# A nanobody against a Strongyloidea C6 domain-containing protein

The starting design is a nanobody that lays its CDR3 along a strand of its target, a C6 domain-containing protein from Strongyloidea. All structures and binding changes described here are computational predictions, not observations.

Target sequence: MSTLILLLSFLVYSVNTLPPKGCTSCLMVPVERHPHSGGFEVQKVIDAKGCFTQRLKCRGNKPNADTFVQFNQGSSGFLAHGEQEVKLECTNDGQWQFAHSGSESITVESMACLST

Starting nanobody: EVQLVESGGGLVQPGGSLRLSCAASGFISGIPRMAWYRQAPGKGRELVAGIIRSVIFAYADSVKGRFTISRDNAKNTLYLQMNSLRPEDTAVYYCAAGKIYSSNGEFRQHWGQGTLVTVSS

Numbering is sequential along each chain, and residues belong to the nanobody unless identified as the target's. In CDR3, Gly105, Phe107 and Gln109 form backbone hydrogen bonds with target Leu79, Gly77 and Ser75, respectively. CDR1 reaches target Phe68 and the turn at target Gln73 and Gly74, while CDR2 covers target Asp66, Phe68 and the end of that chain.

Each round modifies the running best, initially this design.

## CDR1 and CDR3 beside the target's turn

Arg33 hydrogen-bonds to target Gln70 and the backbone of target Gln73, and rests against target Gly74. What does serine in place of Arg33 do?

Predicted affinity decreases sharply. No reliable binding pose emerges, probably because serine is too short to reach those partners.

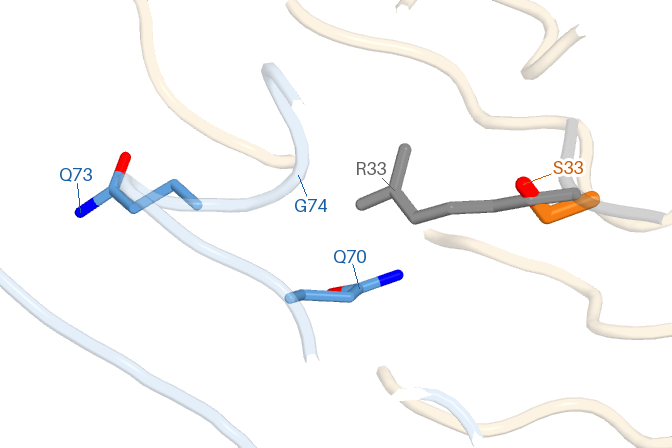
Serine (orange) in place of Arg33 (gray), with target Gln70, Gln73 and Gly74 (blue). These views use one predicted model apiece and draw its polar contacts as dashes; the text goes by what most predictions agree on, which may be fewer bonds.

Arg108 only grazes target Ser75 and Ser76. How does proline in place of Arg108 fare?

It is computed to be highly unfavorable, leaving the nanobody's placement uncertain. Proline restricts the backbone and lacks an amide hydrogen, so it may distort the pairing strand.

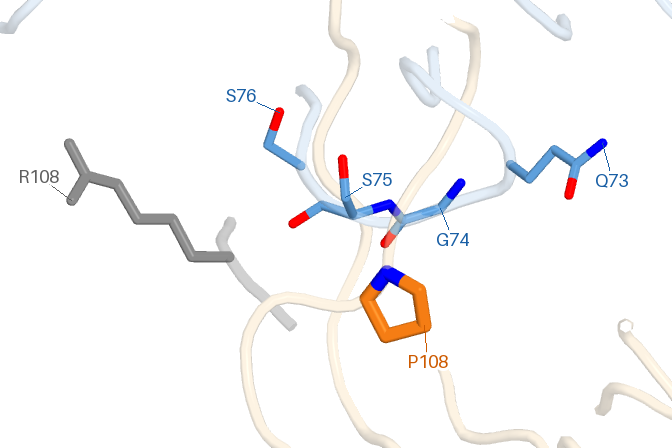
Proline in place of Arg108, overlaid on the earlier pose beside target Ser75 and Ser76.

Arg33 bonds to target Gln70 and Gln73, and Asn104 lies against target Phe78. What follows from tyrosine in place of Arg33 with serine in place of Asn104?

The pair is expected to reduce affinity greatly, and yields no dependable pose. A rigid ring may be unable to reproduce arginine's hydrogen bonds, though either substitution could contribute.

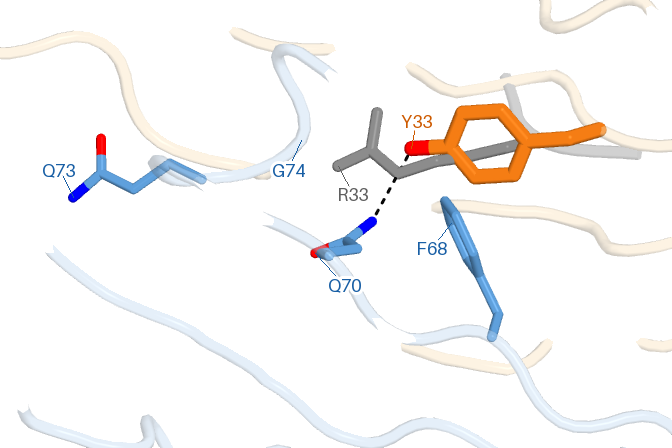
Tyrosine in place of Arg33, near target Phe68, Gln70, Gln73 and Gly74.

## The CDR2 face

Arg53 forms a salt bridge with target Asp66 and touches target Phe68 and Thr116. What happens with leucine in place of Arg53?

Predicted affinity decreases steeply, with no convincing complex. Leucine offers nonpolar surface but no charge, which suggests that the salt bridge matters.

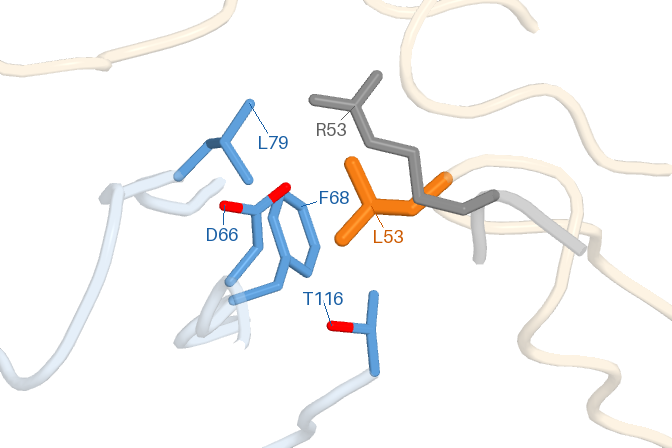
Leucine in place of Arg53, near target Asp66, Phe68 and Thr116.

Ile56 brushes target His36. What is the effect of valine in place of Ile56?

Predicted affinity is about the same, and isoleucine stays. Valine brushes the same histidine, while Phe57 gains contact with target His34. The missing carbon apparently matters little.

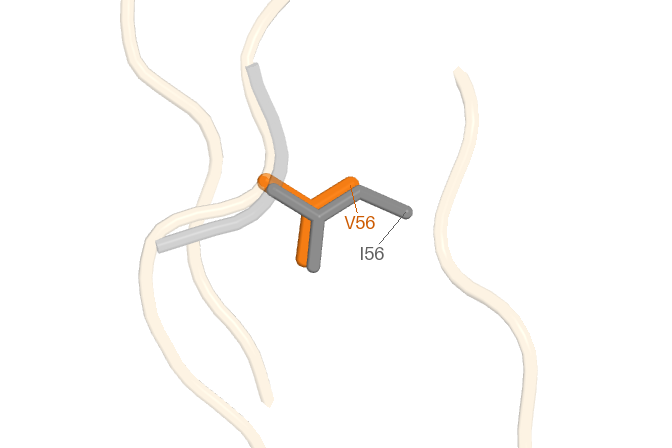
Valine in place of Ile56, with no target residue near enough to draw.

Ala58 scarcely reaches target His34 and Pro35. What comes of leucine in place of Ala58?

Predicted affinity increases, making this the running best. Leu58 nestles against target His34 and Leu114, plausibly filling space that alanine leaves empty. Elsewhere, Arg33 gains a hydrogen bond to target Gly74 and framework Leu47 gains one to target Gln73, while Ile52 and Phe57 leave target Leu114 and Val55 leaves target His36.

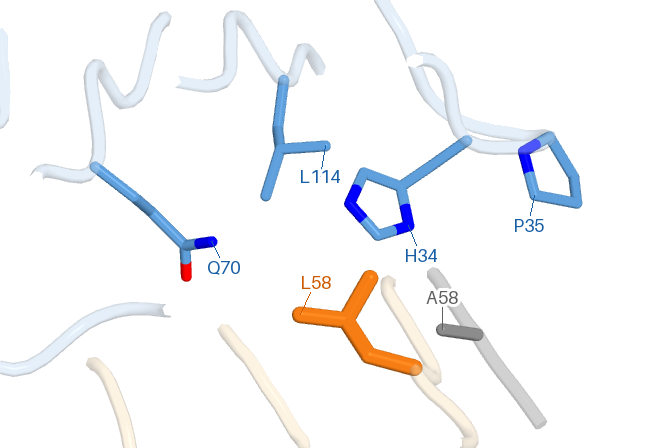
Leucine in place of Ala58, near target His34, Pro35 and Leu114.

## The CDR3 strand and CDR2

In the running best, Arg108 leans on target Ile106. How does glycine in place of Arg108 compare?

It is computed to be unfavorable. Glycine makes no lasting contact, and Gln109 loses its backbone bond to target Ser75, perhaps because the strand becomes more flexible.

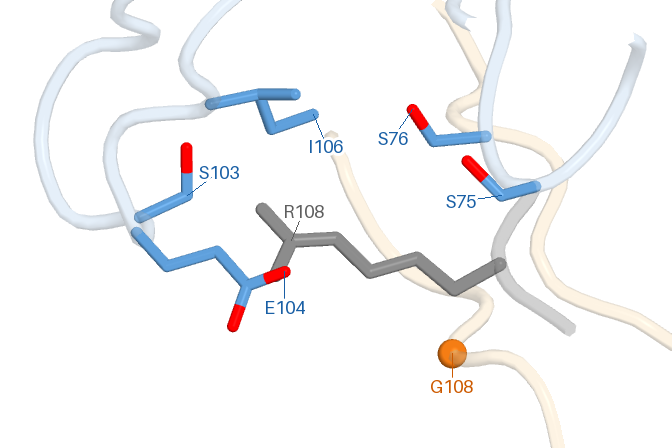
Glycine in place of Arg108, near target Ser75, Ser76 and Ile106.

Phe107 covers target Gln70 and Ser76 through Phe78, beside Arg108 on target Ile106. What about alanine in place of Phe107 with lysine in place of Arg108?

Predicted affinity decreases greatly, and the pose is unresolved. Removing the broad ring is a likely cause, but this round cannot separate the substitutions.

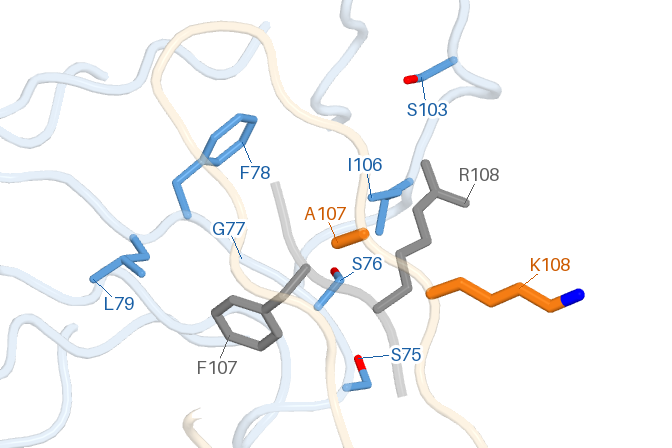
Alanine in place of Phe107 and lysine in place of Arg108, overlaid on the earlier pose near target Ser76, Phe78 and Ile106.

Arg53 pairs with target Asp66, and Arg108 meets target Ile106. What results from isoleucine in place of Arg53 with tyrosine in place of Arg108?

Together they are expected to reduce affinity severely. No trustworthy pose remains. Losing the salt bridge would fit the earlier leucine result at position 53, although tyrosine's share is unknown.

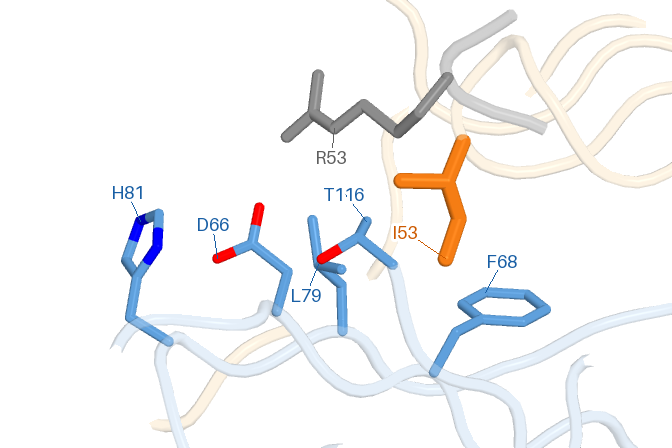
Isoleucine in place of Arg53, near target Asp66, Phe68 and Thr116.

Phe107 lies across target Gln70 and Ser76 through Phe78. What does tryptophan in place of Phe107 do?

The substitution is computed to be roughly neutral and is not kept. Tryptophan preserves the backbone bond and extends to target Gly74 and Ser75, so broader contact need not raise predicted affinity.

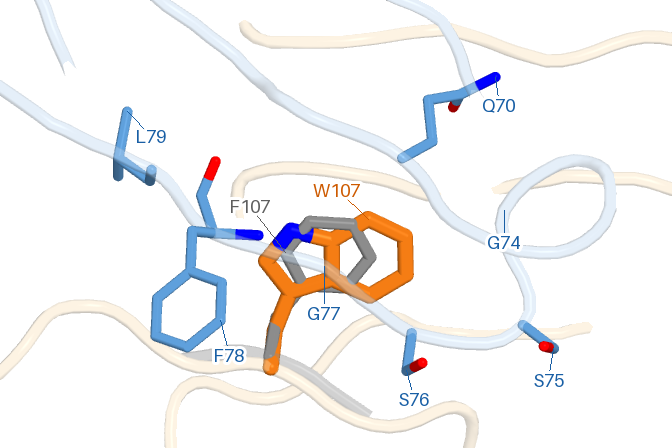
Tryptophan in place of Phe107, beside target Gln70 and Gly74 through Leu79.

Ile52 touches target Phe68, while Phe107 covers the target strand. How does the design fare with glutamine in place of Ile52 and leucine in place of Phe107?

Predicted affinity decreases sharply, without a well-defined pose. A polar group on a hydrophobic patch, the loss of a flat ring, or both could be responsible.

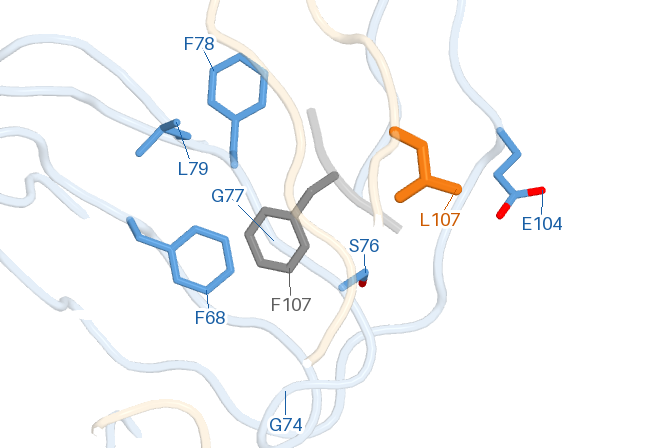
Leucine in place of Phe107, near target Phe68, Ser76, Gly77 and Phe78.

Ile52 sits on target Phe68, and Gly105 pairs with the backbone of target Leu79. What follows from methionine in place of Ile52 with tyrosine in place of Gly105?

The combination is computed to be strongly unfavorable. Yet methionine adds contact with target Leu114 through Thr116, and tyrosine keeps the backbone bond while touching target Leu79. Hydrogen bonds from Arg33 to target Gly74 and Leu47 to target Gln73 disappear, but the contacts do not clearly explain so large a setback.

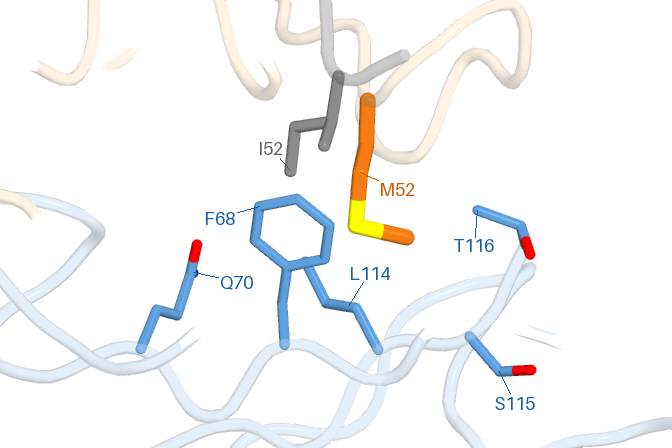
Methionine in place of Ile52, near target Phe68 and Leu114 through Thr116.

## Around target Gly74

Arg33 now hydrogen-bonds to target Gln70, Gln73 and Gly74. What is the effect of glutamine in place of Arg33?

It is expected to reduce affinity. Glutamine retains the bonds to target Gln70 and Gly74 but misses target Gln73, while Gln109 gains a bond to target Gly74. A flexible polar chain seems to imitate arginine better than serine does, though incompletely.

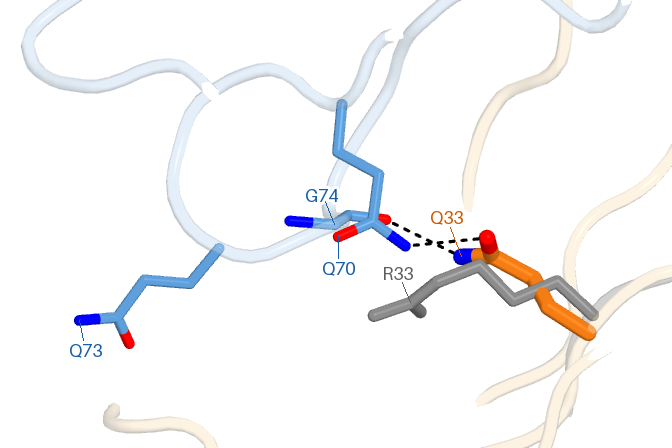
Glutamine in place of Arg33, near target Gln70, Gln73 and Gly74.

Gln109 touches target Gly74 and Ser75, pairing with the latter's backbone. What happens with asparagine in place of Gln109?

Predicted affinity increases, and Asn109 joins Leu58 in the running best. It keeps the pairing and adds a hydrogen bond to the backbone of target Gly74. The shorter chain probably positions its amide better.

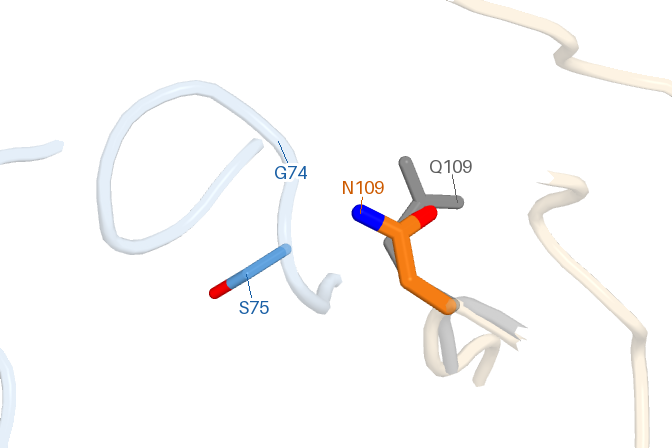
Asparagine in place of Gln109, beside target Gly74 and Ser75.

## The target's aromatic patches and their rim

Val55 rests on target Thr116. How does leucine in place of Val55 compare?

Predicted affinity is essentially unchanged, so valine remains. Leucine only skims target His36 and Thr116, while Tyr37 gains a bond to the backbone of target Ser75. This position appears peripheral.

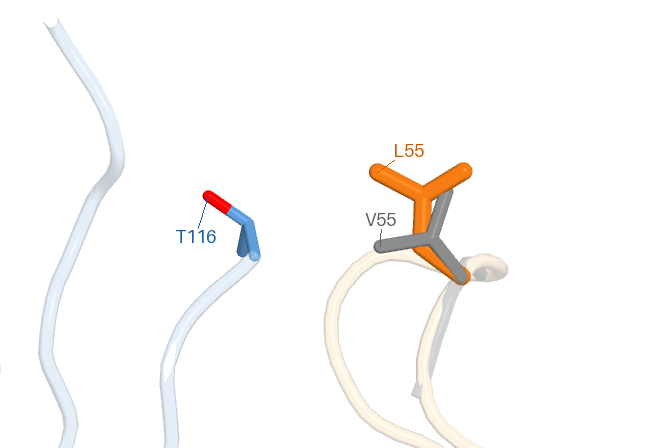
Leucine in place of Val55, beside target Thr116.

Pro32 contacts target Phe68, and Phe57 just reaches target His36. What comes of alanine in place of Pro32 with tyrosine in place of Phe57?

This round is computed to be unfavorable. Alanine has no persistent contact, tyrosine stays marginal, and Arg53 leaves target Thr116. Lost proline packing is a plausible reason, though it is not tested alone.

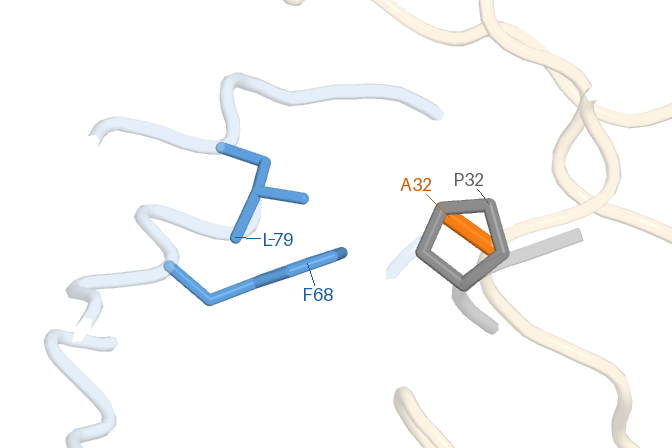
Alanine in place of Pro32, near target Phe68 and Leu79.

Phe107 now spans target Ser76 through Phe78. What does threonine in place of Phe107 do?

Predicted affinity decreases greatly. Threonine keeps the backbone pairing, adds a hydrogen bond to target Gly77 and touches target Phe68. However, the packing along the strand vanishes, and Pro32 and Arg53 lose target Phe68. An added hydrogen bond apparently cannot replace an aromatic surface here.

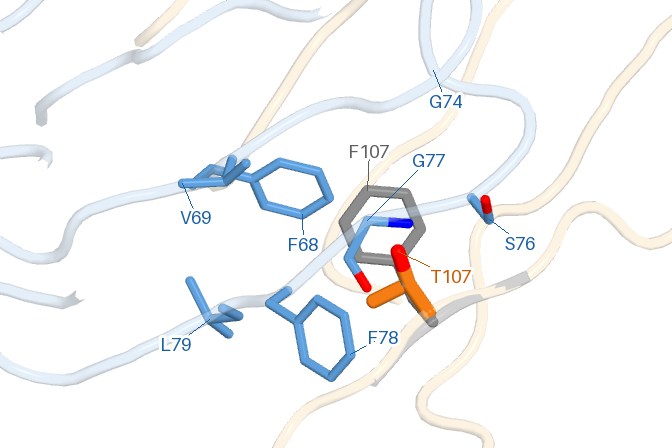
Threonine in place of Phe107, near target Phe68, Ser76, Gly77 and Phe78.

Ile52 meets target Phe68, while Glu106 touches target Phe78 and hydrogen-bonds to target His100. What results from leucine in place of Ile52 with phenylalanine in place of Glu106?

The pair is expected to enhance affinity, and both enter the running best. Leu52 stays on target Phe68, which Phe107 now also reaches. Phe106 settles among target Ser76, Phe78, His100 and Ile106. That partly hydrophobic site plausibly suits a ring better than a carboxylate, but neither substitution can be credited alone.

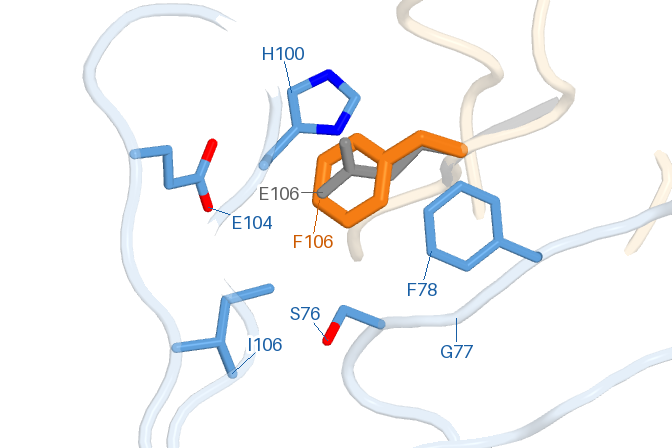
Phenylalanine in place of Glu106, among target Ser76, Phe78, His100 and Ile106.

## The whole interface

The overall best design carries Leu52, Leu58, Phe106 and Asn109. Its predicted affinity is far above that of the start, and its interface is modelled with confidence.

Final nanobody: EVQLVESGGGLVQPGGSLRLSCAASGFISGIPRMAWYRQAPGKGRELVAGILRSVIFLYADSVKGRFTISRDNAKNTLYLQMNSLRPEDTAVYYCAAGKIYSSNGFFRNHWGQGTLVTVSS

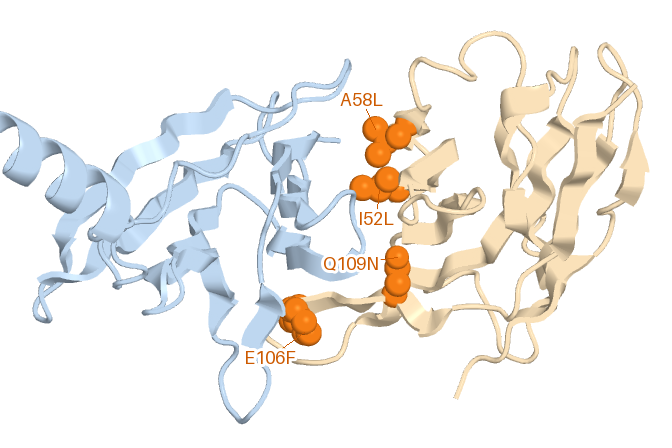
The final complex, with the target pale blue, the nanobody pale orange and the substituted side chains as orange spheres.

## What this target wants from a binder

The predictions favor a CDR3 whose backbone pairs with target Ser75, Gly77 and Leu79. Position 107 needs an aromatic side chain, with phenylalanine and tryptophan about equal, and asparagine suits position 109. Arginine is preferred at 33, for hydrogen bonds around the target's turn, and at 53, opposite target Asp66.

Around these anchors, the predictions favor hydrophobic packing: leucine at 58 against target His34 and Leu114, and leucine at 52 together with phenylalanine at 106. Positions 55 and 56 tolerate the conservative substitutions tried.

The predictions argue against proline or glycine at 108, a small side chain at 107, and replacing either anchoring arginine. Pro32 and Gly105 also seem worth keeping, although that evidence comes only from paired substitutions.